The binder covers a patch of the NADH:ubiquinone oxidoreductase 30kDa subunit domain-containing protein where a helix, several strands and a long loop region meet. The surface mixes hydrophobic side chains with charged ones, and the starting design, a 64-residue minibinder, lays its first and third helices across it. Nothing here is measured: structures and binding effects alike are computed predictions.

Target: MVEIVEEPAGKDKRKIFRVKKEDLLPAMKSFYDQGYDHLSLITGIDRRDKIEVVYHLYSFQKNEYIVVKTETLNDTVPSVTSIWQSADWDEREQYDMLGITFEGHPDLRRILLPEGWSGYPLRKNYDLSKVQFVNMDEEGNDYASFDPGDGW

Starting design: SSARAERLREFMIKTLEYLLEKAKEKDKEIIRKLLEEVENVPESKYYEIFNIFLKVVHYVRENQ

This is the structural model for those sequences.
């Protein structure tokens, strides 16, 4: 049985549902079938012991947004690209920034930060005082570099 | 590449606009100022988008 817990609505009056990660895919398929065929936003929030993943779904038929929240286990949640193809880049963005593994994503790799960038900047333990530089090689590829003396 | 920098700009705008919707009135002005900084980086100076990135990250981490 899929457990979907409704939470109090936010300031925007959007209904909020919380789902354990093991129930995420069946719950999201159900929302898709109810008419929420547009995925407008995926955002992650580092809560230190886990990362909360927040999905904003829209139904053109109902003219309505809902919010679905889940939590990672071992920094991992299922990919929803099997339901909304548009989730592809949104999941890569969250992987890039937070290091969330989206199981089943067809090509999970960085999309925002340059090659060689160290760490996941939106994690709360990311040290902003340690500087990385963005450079260009002779072939025009962006890459990150750092001073080894900065504790990287 | 300029394409990666533009994706990063779009990501920062999307994230800041989301936070603006949720923010208390006292916090909206700083978010609008960050949005202006991100939006006004010219394409000819695309490396500057990475310089603003850490500023935006700092704000986002402290306000989620």
């Amino acid at each position: 049985m899929v457990e979907i817990v409704e939470e109090p609505a936010g300031k925007d009056k959007r209904k909020i549902f919380r789902v354990k990660k093991e129930d995420l895919l069946p719950a999201m398929k159900s929302f898709y079938d109810q008419g929420y065929d547009h995925l407008s936003l995926i955002t992650g929030i580092d809560r230190r012991d886990k990362i909360e993943v927040v999905y904003h779904l829209y139904s053109f038929q109902k003219n309505e947004y809902i919010v679905v929240k889940t939590e990672t286990l071992n920094d991992t949640v299922p990919s929803v690209t099997s339901i909304w193809q548009s989730a592809d880049w949104d999941e890569r963005e969250q992987y890039d920034m937070l290091g969330i593994t989206f199981e089943g994503h067809p090509d999970l790799r960085r999309i925002l930060l340059p090659e060689g960038w160290s760490g996941y900047p939106l994690r709360k333990n990311y040290d902003l005082s340690k500087v990385q530089f963005v450079n260009m090689d002779e072939e025009g590829n962006d890459y990150a570099s750092f001073d080894p003396g900065d504790g990287w | 590449s300029s394409a990666r920098a533009e994706r990063l700009r779009e990501f920062m705008i999307k994230t800041l606009e989301y936070l603006l919707e949720k923010a208390k009135e006292k916090d909206k002005e700083i978010i609008r100022k960050l949005l202006e900084e991100v939006e006004n980086v010219p394409e000819s100076k695309y490396y500057e988008i990475f310089n603003i990135f850490l500023k935006v990250v700092h704000y986002v981490r402290e306000n989620q």

Each variant adds mutations to the template, the best design so far, and is compared with it.

The first variant carries R to F at position 4, R to Q at position 7 and R to E at position 61. It comes out ahead in the prediction and becomes the template. Binder F4 and Q7 still pack on target I111 and its surroundings but lose the arginines' hydrogen bonds to the target backbone, while E61 only grazes target K124. The pose shifts, bringing binder F50 against target M97, L113 and W117. That nonpolar packing may outweigh the lost bonds, though no mutation is tested alone.

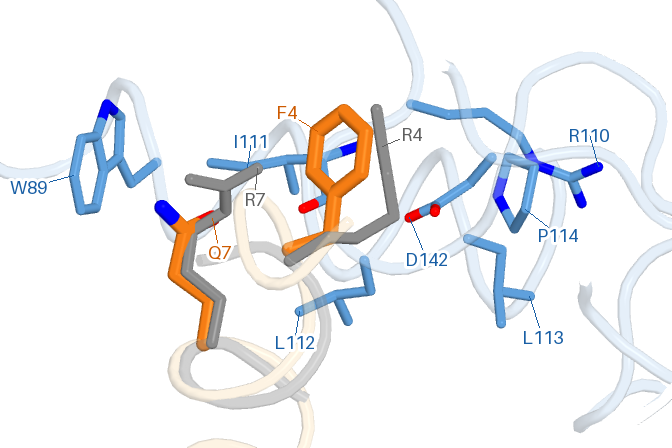
R to F at position 4 and R to Q at position 7 near target W89, I111 and L112, with old side chains gray, new ones orange and target residues blue. Throughout, dashed lines are the polar contacts of just the one model drawn; the text goes by what most predictions agree on, which may be fewer bonds.

With L to Y at position 8, F to Y at position 11 and E to D at position 21, predicted affinity is much lower. Binder Y8 gains a hydrogen bond to the backbone of target L112, but Y11 no longer reaches target L122, and F50 loses target W117 and P121. The larger, more polar rings may unsettle the hydrophobic center.

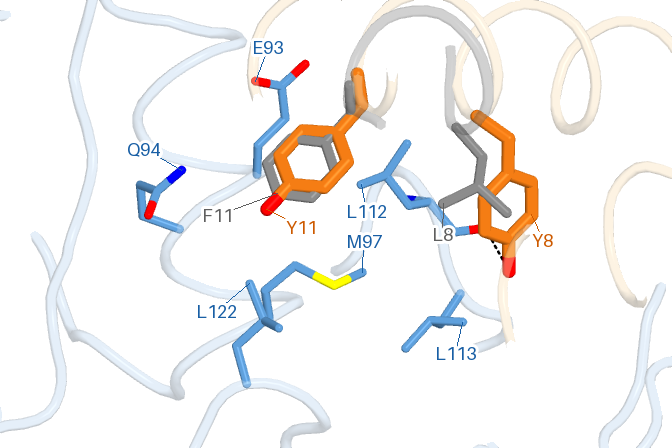
F to Y at position 11 and L to Y at position 8 near target M97, L112 and L113.

Combining K to Q at position 14, A to S at position 23 and E to K at position 61 scores below the template. Binder K14 forms salt bridges with target D90 and E93, whereas none of the new residues holds a steady contact. The lost bridges could matter, but so could placing a lysine near target K124.

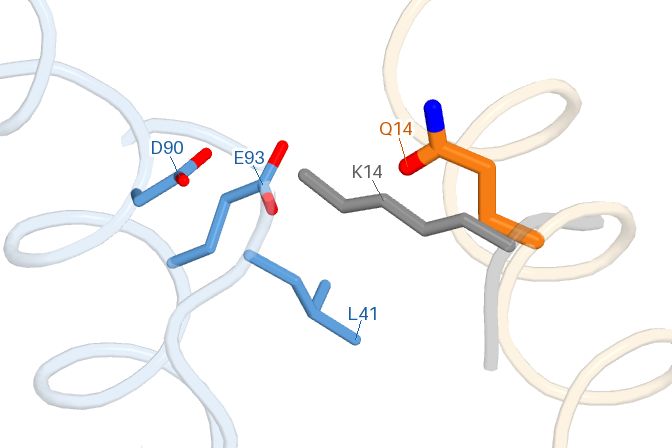
K to Q at position 14 beside target L41, D90 and E93.

A variant with F to M at position 50, N to F at position 51 and K to V at position 55 falls far behind in the prediction. Binder F50 fits among target M97, L113, W117 and P121; methionine keeps only L113, and the pose moves. Binder V55 finds target W152, but F51 has no steady partner. A flexible chain probably fills this pocket less well than a flat ring.

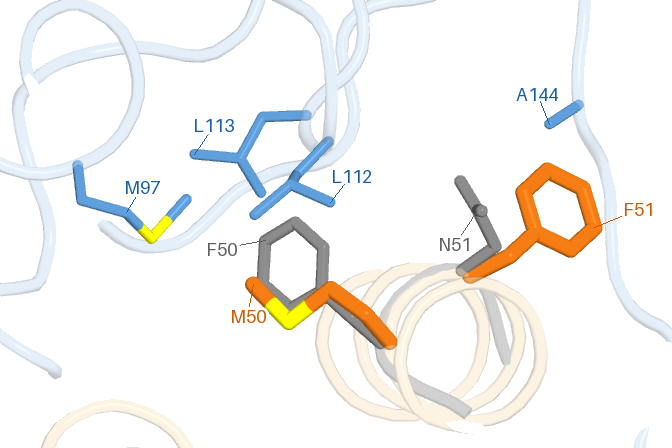
F to M at position 50 and N to F at position 51 near target M97 and L113, with the old binder laid onto the new pose.

Q to M at position 7, Y to H at position 18 and F to Y at position 50 make the design far less likely to bind, by the model. All three original residues pack on the target, binder Y18 against target L41, T43 and H56. The variant cannot be placed reliably, so there are no new contacts to explain the drop.

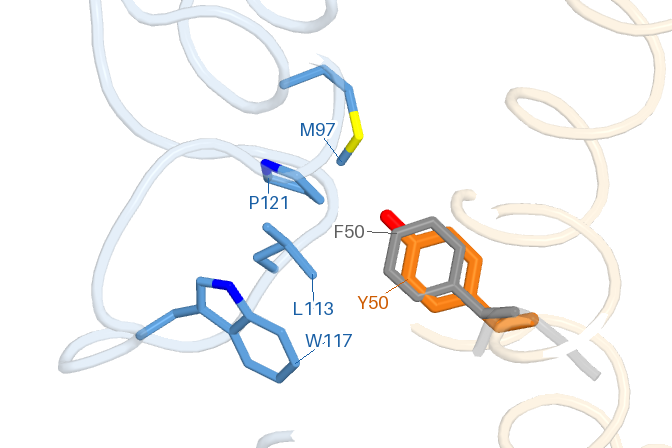
F to Y at position 50 with target M97, L113, W117 and P121.

Pairing S to I at position 44 with N to G at position 51 scores far below the template. The old residues only brush the target and the new ones make no steady contact, yet the binder adopts a different pose. The contacts offer no reason, though glycine may weaken the third helix.

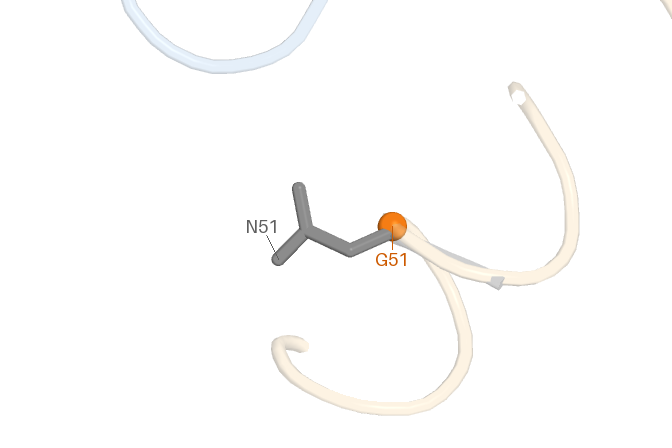
N to G at position 51, with the old binder laid onto the new pose and no target residue close enough to draw.

Predicted affinity is higher with F to R at position 4 and T to R at position 15, and this variant becomes the template. The restored binder R4 packs along target I111, L112 and L113 and hydrogen-bonds to the L113 backbone. Where binder T15 had no steady contact, R15 reaches target T43 and the backbone of G44. Arginine's length and hydrogen-bond donors plausibly suit both sites, but their shares of the gain are not separated.

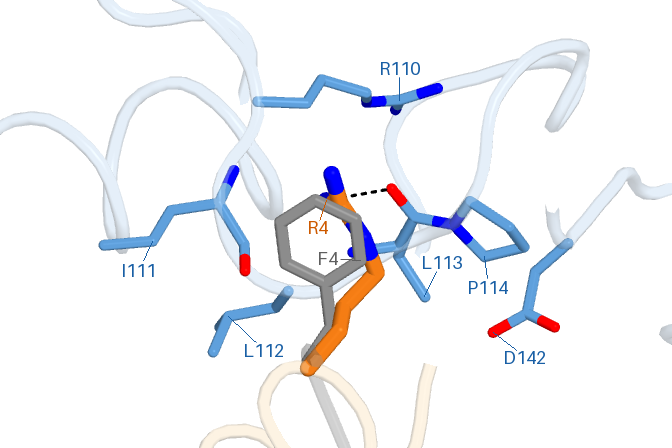
F to R at position 4 beside target I111, L112 and L113.

Y to E at position 18, Y to M at position 47 and E to D at position 62 leave the prediction about level, so the template stays. Binder E18 keeps target L41 and T43 but loses I45, M47 trades target P114 for W117, and D62 preserves the salt bridges to target R48 and K124. A new bridge from binder R4 to target D142 may offset the losses.

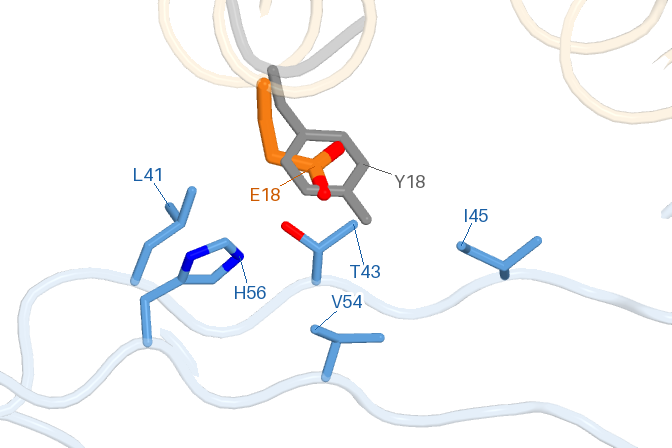
Y to E at position 18 near target L41, T43 and I45.

The variant with K to R at position 14 and E to D at position 62 scores about the same as the template and is not kept. Both preserve charge. Binder R14 pairs with target E93 but not D90, and D62 still pairs with target R48 and K124.

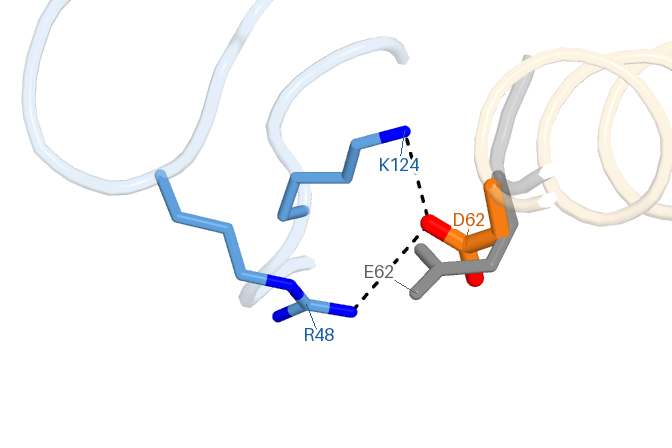
E to D at position 62 with target R48 and K124.

After E to K at position 21 and N to H at position 51, predicted affinity is essentially unchanged, as is the template. Binder K21 merely exchanges one like-charged neighbor, target D12, for another, target R14. Binder H51 packs on target W117, V131 and W152 and hydrogen-bonds to the Q132 backbone, without net benefit.

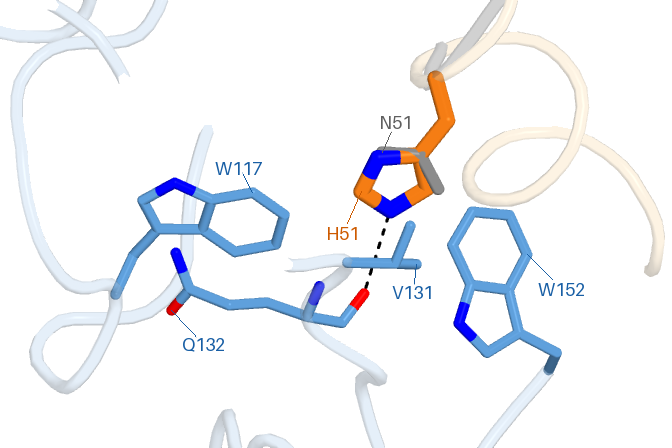
N to H at position 51 among target W117, V131, Q132 and W152.

E to V at position 48 with E to R at position 61 comes out far behind in the prediction. Position 48 has no steady contact either way. Binder R61 packs on target L122 and R123 and hydrogen-bonds to K124 and Y126, but the pose shifts and binder R4 and F11 lose packing. Engaging this loop may come at the expense of the first helix.

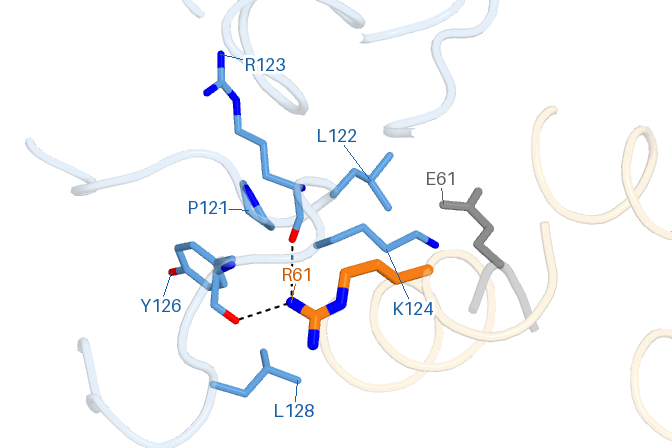
E to R at position 61 near target L122, R123, K124 and Y126, with the old binder laid onto the new pose.

With F to L at position 11, F to M at position 50 and H to W at position 58, the design is much less likely to bind, by the model. Binder L11 loses target L122, and M50 loses target M97. Binder W58 spreads over the target loop but gives up the histidine's hydrogen bond to the P121 backbone. Added bulk at the edge apparently cannot replace the central rings.

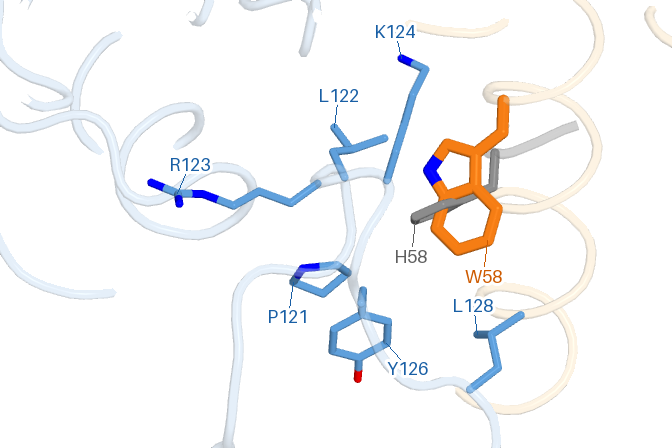
H to W at position 58 beside target P121, R123, K124, Y126 and L128.

Predicted affinity is lower for A to T at position 23, E to S at position 48 and F to Y at position 50. Positions 23 and 48 make little or no contact, and binder Y50 retains all the phenylalanine's partners. The contacts leave the loss unexplained, though burying a hydroxyl in a nonpolar pocket could be costly.

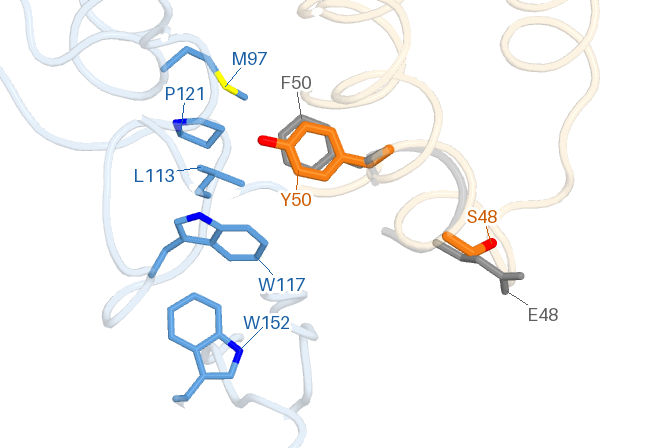
F to Y at position 50 and E to S at position 48, with target M97, L113, W117, P121 and W152.

R to I at position 4 plus E to L at position 61 scores below the template. Binder I4 touches only target L112, losing I111, L113 and the backbone hydrogen bond, while L61 grazes target K124 as the glutamate did. The shorter reach at position 4 is the likelier cause.

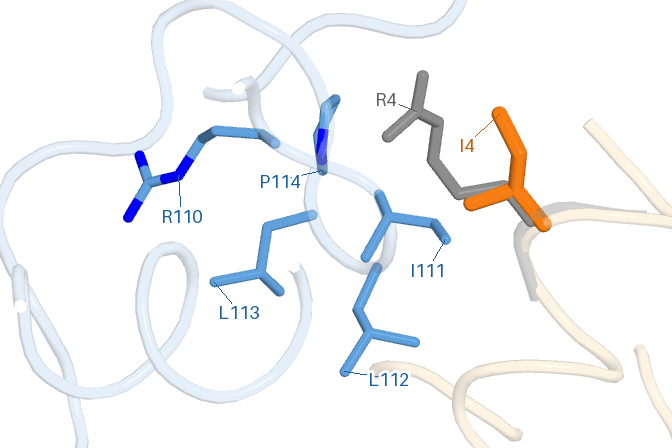
R to I at position 4 near target I111, L112 and L113.

A variant with R to L at position 15, E to V at position 61 and E to D at position 62 roughly ties in the prediction and is not adopted. Binder L15 cannot hydrogen-bond to target T43 or G44, V61 stays marginal, and D62 bridges only to target K124. Binder R4 gains a bond to the backbone of target R110. The hydrogen bonds from position 15 therefore seem dispensable here.

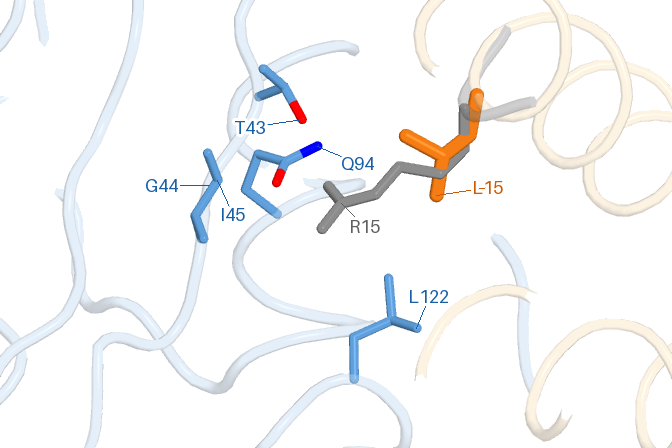
R to L at position 15 near target T43, G44 and L122.

K to V at position 14 and L to I at position 54 bring no clear change in predicted affinity, and the template stands. Binder V14 forfeits the salt bridges to target D90 and E93, while I54 keeps target P121 and adds Y126. Either the new packing compensates or those bridges contribute little.

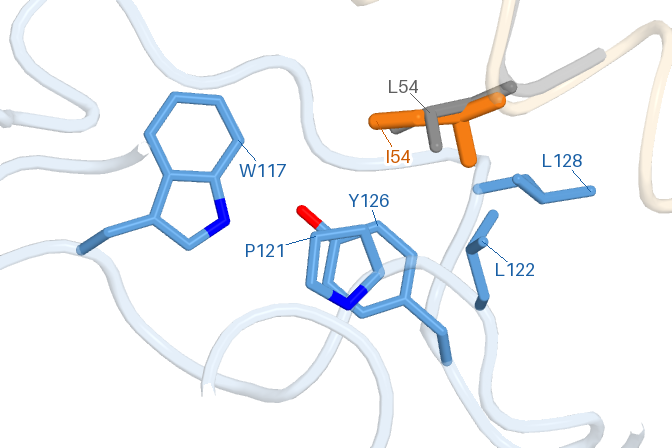
L to I at position 54 beside target P121 and Y126.

The best design overall differs from the start by R to Q at position 7, T to R at position 15 and R to E at position 61. It comes out ahead of the start in the prediction, with a confidently modelled interface.

Final design: SSARAEQLREFMIKRLEYLLEKAKEKDKEIIRKLLEEVENVPESKYYEIFNIFLKVVHYVEENQ

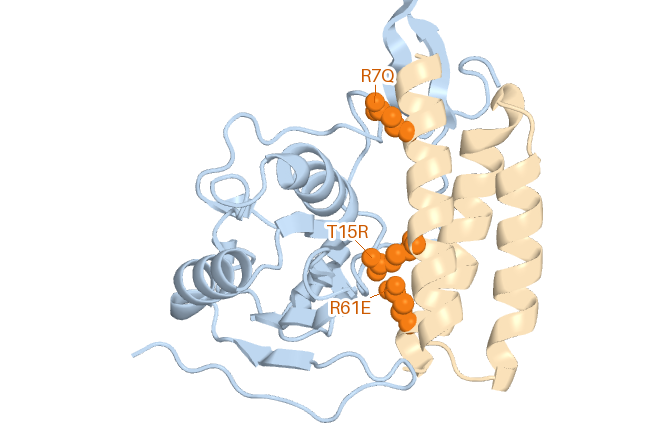
The whole final complex, with the target pale blue, the binder pale orange and side chains that differ from the start as orange spheres.

The predictions favor a binder centered on two phenylalanines: F11 against target E93, M97, L112 and L122, and F50 against target M97, L113, W117 and P121. Every variant replacing either falls behind, though always with other mutations present. Position 4 appears to want a long side chain, preferably arginine, that follows target I111 to L113 and bonds to the backbone. Binder L54, V57 and H58 extend the packing along the target loop from P121 to L128, and an acid at position 62 pairs with target K124 and usually R48.

The modelled rim is more tolerant: positions 14, 15, 18, 47 and 54 each accept a substitution in variants that stay level. The predictions argue against tyrosine or smaller side chains at positions 11 and 50, glycine in the third helix, and a positive charge at position 61, even when it adds contacts.